Biochemist: This site is a long stretch of helix where greasy side chains lie among charged and polar ones. How does a binder cover the first kind while accommodating the second? The target is a WXG100 family type VII secretion target from Streptosporangiales, and the design is an 83-residue minibinder.

Target sequence: MIGAVPNPFYDALVETLRMVEPLVREIESGVEAPFQAFHSGKVWTGPAAKRFDEQLVGNRERLRGSADRILADLRQTLASTPRQVSEEEATAIRKKYGLP

Starting binder: MKVVKRFKKLVKKIAKALAPFPFPKPRVNEFGVVLSLLILAIILIHKIIELLKEGYSTEEILEIVMKEYEKEAKKIMEYFKSQ

Structure prediction before any mutation:
């Protein structure tokens, strides 16, 4: 590729994916202990406890869905972003997005 | 509460990482709403445990926690609606 340099936007997307995916997984795994404490039910039972548990389960599922959509958007953007650009384009991209 | 503190740190890291990118506003708002509701739920689980230790009855805890959930959830929805 003649006159091409690494695209800083592409590199930032790769780094963002590398950072965000494990952070989302850490959040998902971190709800397990509070979820199990509440779900075990010995401390709090009855119709109200059941309603709150349903909200917790529902919000956990919504988190997974929302996270998957954000990660999919990042991956789709990455797939449509050239890996290399001209030096002029790279300079403009760094300025536009505040990249080093 | 270690879990809530850690979650708030993780949310801040995710927000920083996503900030340079022009995501569609409704998708970012949905993600923000869900994370905020999850943090709220975790806070309220810890409050249930605390109120039980203080001797509140199950009925008293229900009234306090569900009222607070509804109030705070509306604030969360309104905040992201205005973004």
């Amino acid at each position: 590729m003649i006159g091409a340099v690494p695209n800083p936007f592409y590199d930032a997307l790769v780094e963002t994916l590398r950072m965000v995916e494990p952070l989302v997984r850490e959040i998902e795994s971190g709800v397990e202990a509070p979820f199990q404490a509440f779900h075990s039910g010995k401390v709090w039972t009855g119709p109200a406890a059941k309603r709150f548990d349903e909200q917790l389960v529902g919000n956990r599922e919504r988190l997974r869905g929302s996270a998957d959509r954000i990660l999919a958007d990042l991956r789709q953007t990455l797939a449509s972003t050239p890996r290399q650009v001209s030096e002029e384009e790279a300079t403009a991209i760094r300025k536009k997005y505040g990249l080093p | 509460m270690k879990v809530v503190k850690r979650f708030k740190k993780l949310v801040k890291k995710i927000a920083k990482a996503l900030a340079p990118f022009p995501f569609p506003k409704p998708r970012v708002n949905e993600f923000g709403v869900v994370l905020s509701l999850l943090i709220l739920a975790i806070i309220l689980i810890h409050k249930i445990i605390e109120l039980l230790k203080e001797g509140y009855s199950t009925e008293e805890i229900l009234e306090i926690v569900m009222k607070e959930y509804e109030k705070e959830a509306k604030k969360i929805m309104e905040y992201f609606k205005s973004q």

Structural biologist: All the structures and binding effects here are computed predictions, with no laboratory measurement behind them. Each trial makes a swap in the parent, meaning the best binder so far.

Biochemist: Ala41, in the binder's second helix, only grazes target Phe52 and Leu56. Does Ala41Asn enhance binding?

Structural biologist: Yes, predicted binding improves greatly, and this becomes the parent. Asn41 rests against both residues and hydrogen-bonds to target Gln55 and Asn59. An amide plausibly suits this border between greasy and polar surface, though contacts also shift elsewhere, so the cause is uncertain.

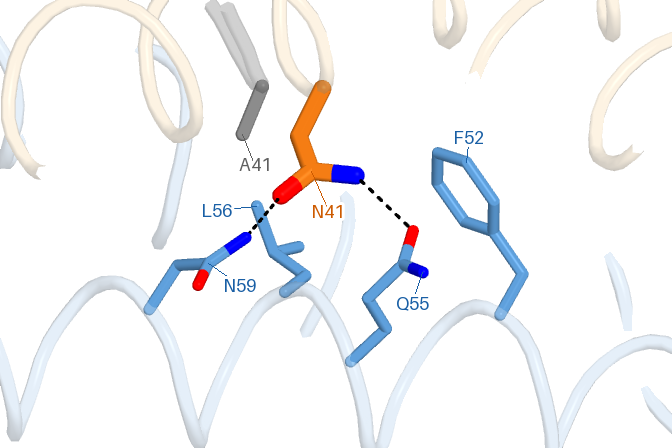
Ala41Asn, with the old side chain gray, the new one orange, and target Phe52, Gln55, Leu56 and Asn59 blue. Dashes in these pictures mark polar contacts in a single prediction; some don't hold up in repeat predictions, and the text doesn't count them.

Biochemist: Binder Thr58, in the third helix, lies against target Trp44. Is Thr58Asp an upgrade or a downgrade?

Structural biologist: A predicted upgrade, and it is carried forward. Asp58 still touches target Trp44 and adds a hydrogen bond to it, while binder Leu62 loses touch with that residue. The carboxylate probably helps by accepting a bond from the indole NH.

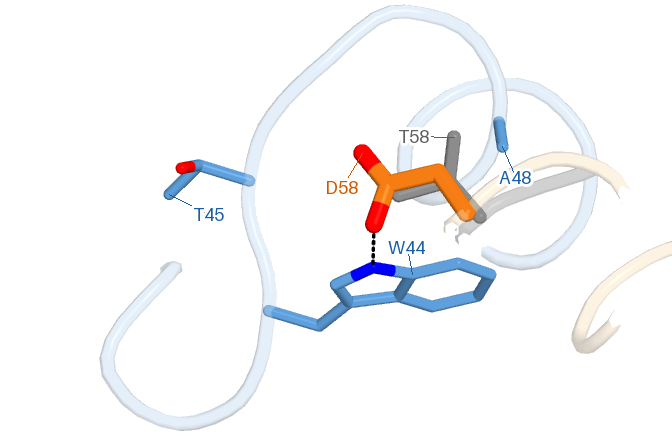
Thr58Asp beside target Trp44, Thr45 and Ala48.

Biochemist: Phe21, in a binder loop, covers target Phe9, Ala12, Leu13 and Thr16. Phe21Val: keep or toss?

Structural biologist: Either. Modelled binding is about the same, so the parent stays. Valine loses target Thr16 but reaches the others, suggesting that a smaller hydrophobe suffices.

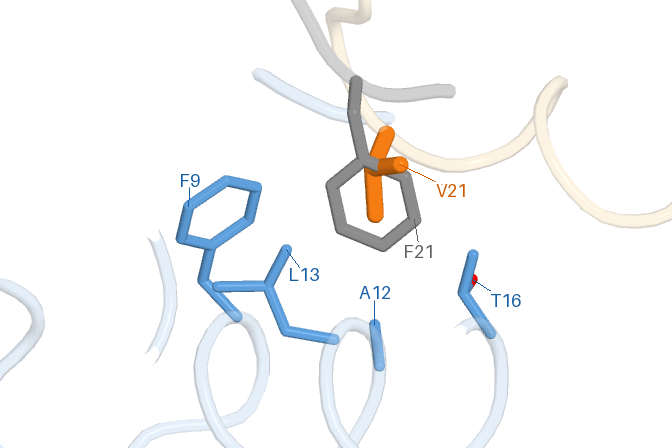
Phe21Val with target Phe9, Ala12, Leu13 and Thr16.

Biochemist: Binder Leu38, in the second helix, meets target Val31, Asn59, Arg60 and Leu63. I'm curious whether Leu38Glu holds the target more firmly.

Structural biologist: No, less firmly in the prediction, so leucine stays. Of those partners, glutamate retains only Val31, and binder Asn41 loses its bond to target Asn59. A carboxylate on a fairly short chain seems a poor cover for this partly greasy patch.

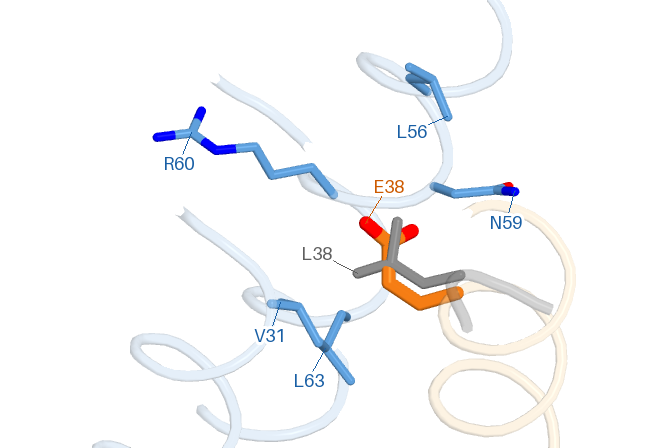
Leu38Glu among target Val31, Leu56, Asn59, Arg60 and Leu63.

Biochemist: A turn away, binder Leu35 touches target Ile27 and Leu63. Would Leu35Arg bind less well than the parent?

Structural biologist: Yes, it is expected to bind less well, and is dropped. Arginine reaches the same residues, but the salt bridge from binder Arg6 to target Glu26 disappears. The likely cost is putting a charge against hydrocarbon, which cannot replace the water it sheds.

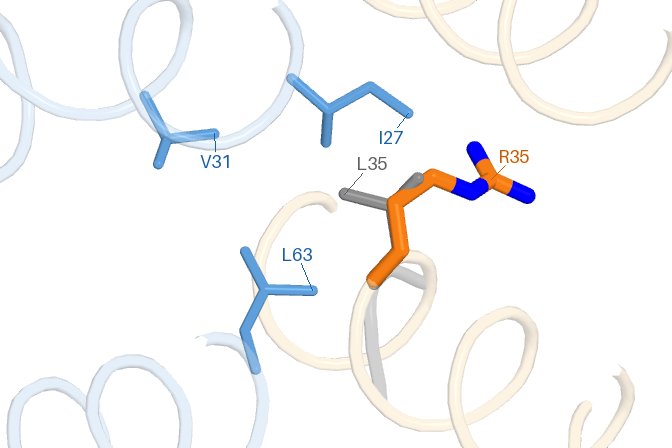
Leu35Arg with target Ile27, Val31 and Leu63.

Biochemist: Binder Met66, in the third helix, leans on target Arg51, Phe52 and Gln55. Up, down or flat: how does Met66Gln affect binding?

Structural biologist: Flat, by prediction, so the parent stands. Glutamine only brushes target Phe52 and Gln55, which suggests that methionine's contacts add little.

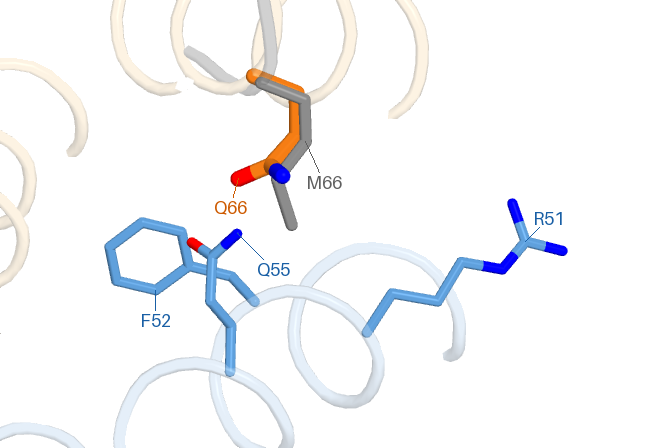
Met66Gln near target Arg51, Phe52 and Gln55.

Biochemist: Binder Asn41 touches target Phe52 and Leu56 and hydrogen-bonds to Gln55 and Asn59. Does Asn41Gly enhance binding?

Structural biologist: No, computed binding is essentially unaltered, and Asn41 stays. Glycine loses those bonds and hardly reaches target Phe52 and Leu56. The hydrogen bonds alone therefore cannot explain asparagine's large advantage over alanine, and the contacts do not say why glycine does as well.

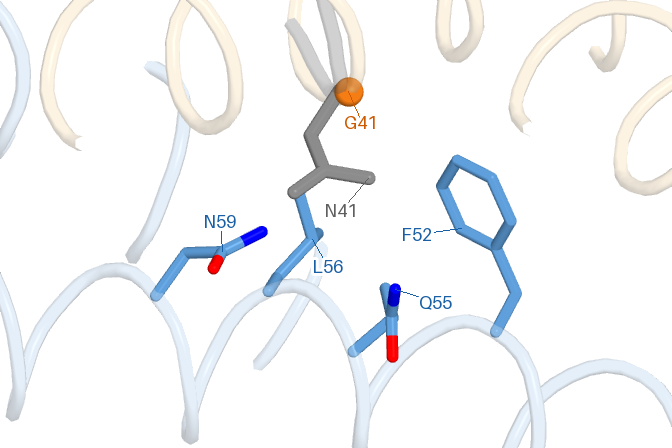
Asn41Gly with target Phe52, Gln55, Leu56 and Asn59.

Biochemist: Arg6, in the binder's first helix, forms a salt bridge with target Glu26. Is Arg6Lys an upgrade or a downgrade?

Structural biologist: Neither; a sideways move in the model, leaving the parent unchanged. Lysine makes the same bridge, so either positive group appears to serve.

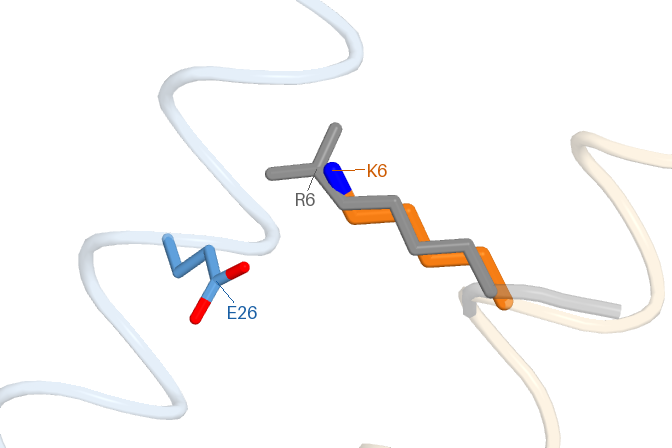
Arg6Lys beside target Glu26.

Biochemist: Binder Arg27, in the second helix, touches target Ile70 and bridges to Asp73, but also lies against the target's like-charged Arg69. Arg27Leu: keep or toss?

Structural biologist: Either. Predicted binding is unaffected, and arginine stays. Leucine simply rests on target Asp73. Losing an attraction and a repulsion together may roughly cancel.

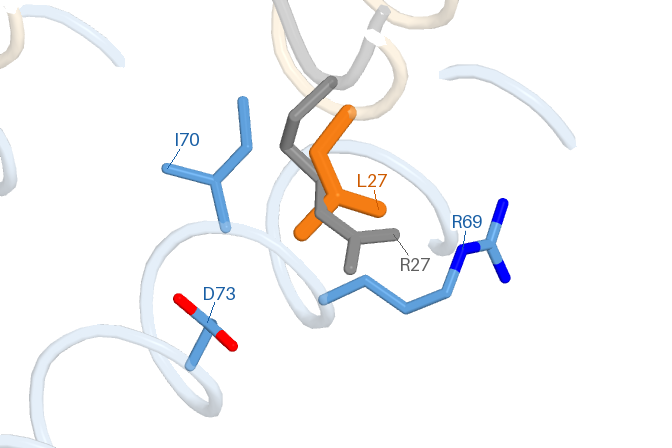
Arg27Leu with target Arg69, Ile70 and Asp73.

Biochemist: Further along that helix, binder Val34 contacts target Arg62 and Leu63. Does Val34Lys leave the target more firmly bound?

Structural biologist: No, about as firmly in the model, so valine remains. Lysine keeps both contacts, although binder Phe31 loses a backbone hydrogen bond to target Ser66. Perhaps lysine's hydrocarbon stem does the touching while its charge stays in water.

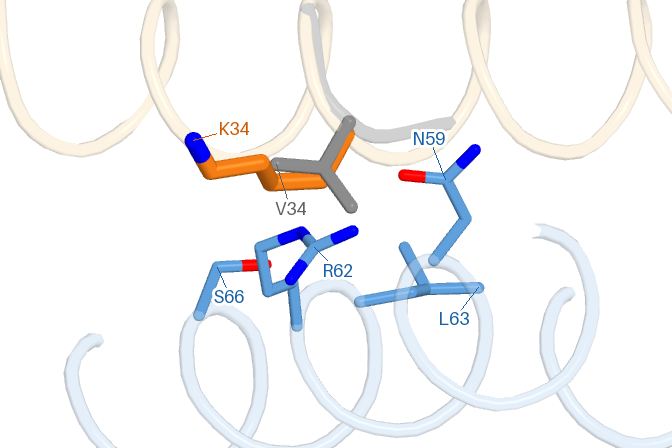
Val34Lys near target Asn59, Arg62, Leu63 and Ser66.

Biochemist: Binder Glu30, a turn earlier, touches target Ser66 and pairs with Arg69. Would Glu30Gln bind less well than the parent?

Structural biologist: No, it is predicted to bind about as well, and the parent holds. Glutamine gives up the salt bridge and only skims target Ser66. The bridge may be worth little because water competes for both charges.

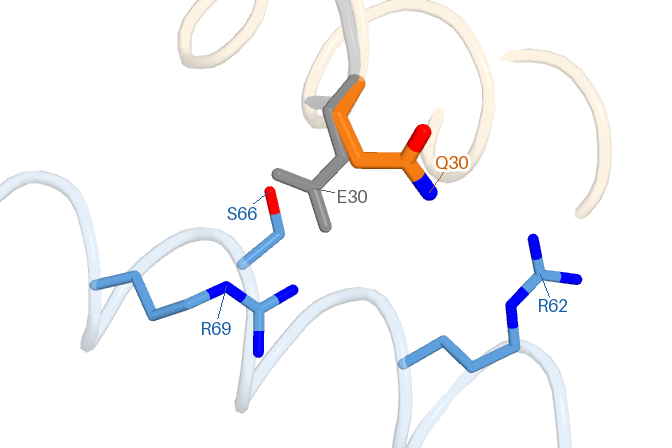
Glu30Gln with target Arg62, Ser66 and Arg69.

Biochemist: Back to binder Val34, against target Arg62 and Leu63. Up, down or flat for Val34Phe?

Structural biologist: Flat, as computed, so valine stays. The ring keeps the same partners, and binder Phe31 again loses its backbone bond. With small, charged and aromatic residues faring alike, this position looks permissive.

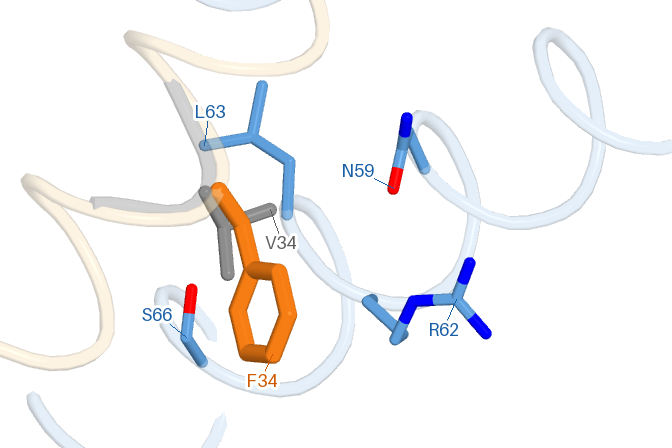
Val34Phe near target Asn59, Arg62, Leu63 and Ser66.

Biochemist: Binder Phe31, also in the second helix, contacts target Ile27, Leu63, Ser66, Ala67 and Ile70, besides making that backbone bond to Ser66. Does Phe31Gln enhance binding?

Structural biologist: No, it sharply reduces predicted binding, and phenylalanine stays. Glutamine keeps only target Ile70, which binder Arg27 no longer touches. Both swaps at binder position 34 lose the backbone bond harmlessly, so the damage probably comes from taking the ring out of a hydrophobic pocket.

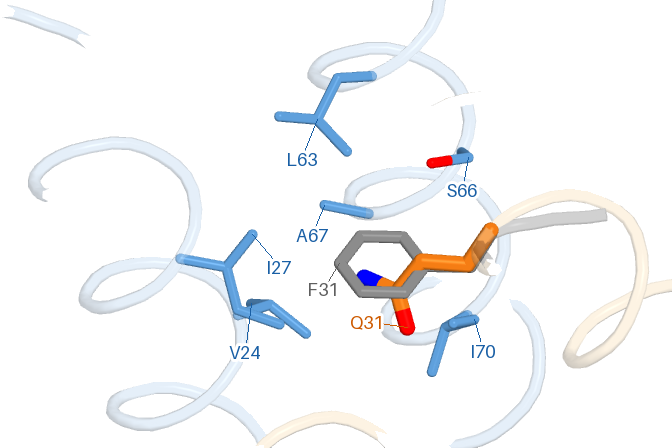
Phe31Gln among target Val24, Ile27, Leu63, Ser66, Ala67 and Ile70.

Biochemist: Binder Ile42, on the same helix, sits against target Val31 and Pro34. Is Ile42Trp an upgrade or a downgrade?

Structural biologist: Neither, according to the prediction, so the parent is retained. Tryptophan touches target Pro34 but loses Val31. There seems to be room for extra bulk without any reward for it.

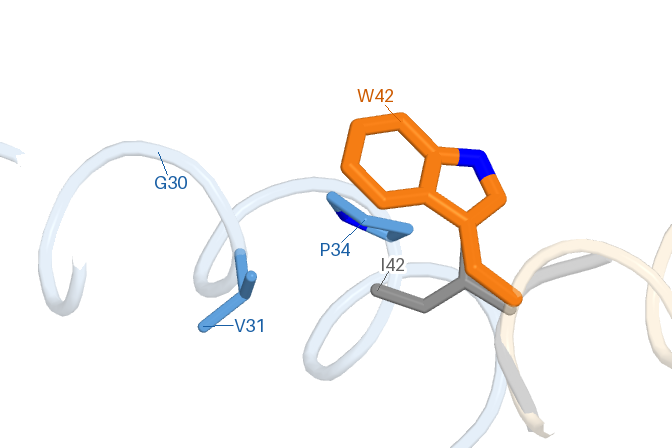
Ile42Trp beside target Gly30, Val31 and Pro34.

Biochemist: Binder Leu38 again, lying on target Val31, Asn59, Arg60 and Leu63. Leu38Arg: keep or toss?

Structural biologist: Either. Expected binding is about the same, and leucine stays. Arginine keeps those contacts, hydrogen-bonds to the backbone of target Val31 and bridges to Glu32, but approaches the target's positive Arg60. Its long stem may stand in for leucine as glutamate's cannot, while its polar gains and costs balance.

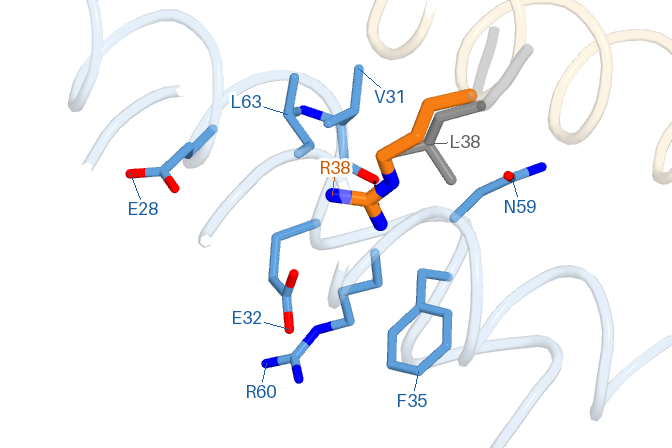
Leu38Arg among target residues including Val31, Glu32, Asn59, Arg60 and Leu63.

Biochemist: Binder Pro24, near the start of the second helix, has no lasting contact with the target. I wonder whether Pro24Met holds the target more firmly.

Structural biologist: Yes, more firmly by prediction, and it becomes the parent. Methionine lies across target Ile70, Asp73 and Leu74, taking over the latter two from binder Phe23. Binder Leu18 also gains target Thr16 and Val20, and binder Pro20 meets target Leu99. The flexible hydrophobe probably fills unused space, though removing proline may also let the nearby backbone settle differently.

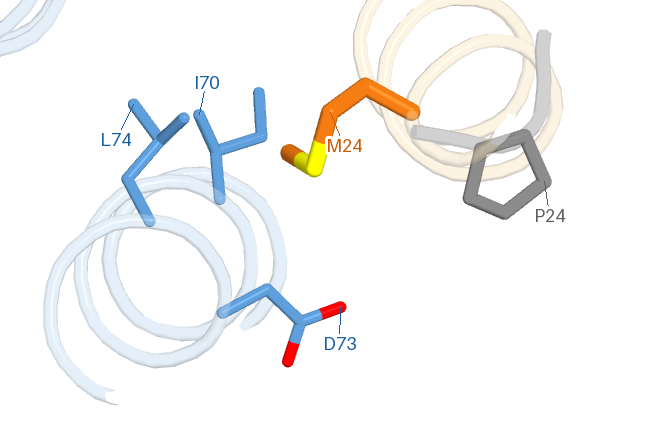
Pro24Met, with the earlier binder overlaid on the variant's pose, beside target Ile70, Asp73 and Leu74.

Biochemist: Which design is best overall?

Structural biologist: The one carrying Pro24Met + Ala41Asn + Thr58Asp. It is predicted to bind far better than the start, and its interface is modelled with confidence.

Final binder: MKVVKRFKKLVKKIAKALAPFPFMKPRVNEFGVVLSLLILNIILIHKIIELLKEGYSDEEILEIVMKEYEKEAKKIMEYFKSQ

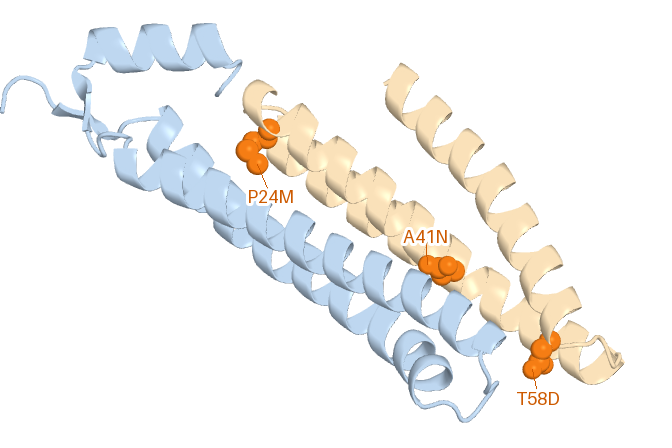
The whole final complex, target pale blue and binder pale orange, with binder Met24, Asn41 and Asp58 as orange spheres.

Biochemist: So what does this target want from a binder?

Structural biologist: The predictions favor a hydrophobic face along the binder's second helix. Phe31 and Leu35 cover the patch around target Ile27 and Leu63. Binder position 38 wants enough hydrocarbon to span target Val31 and Leu63, from leucine or arginine, and binder Met24 extends the cover toward target Leu74. Binder Phe7, Leu10, Ile45 and Ile48 also line the interface, but no swap tests them.

Among polar residues, they favor binder Asp58 as a hydrogen-bond acceptor for target Trp44, and asparagine over alanine at binder position 41, though glycine does about as well. Binder positions 6, 21, 27, 30, 34, 42 and 66 tolerate the swaps tried, even where a salt bridge is lost. What the predictions advise against is polarity that displaces or intrudes on the central greasy contacts: glutamine at binder position 31 above all, arginine at 35 and glutamate at 38.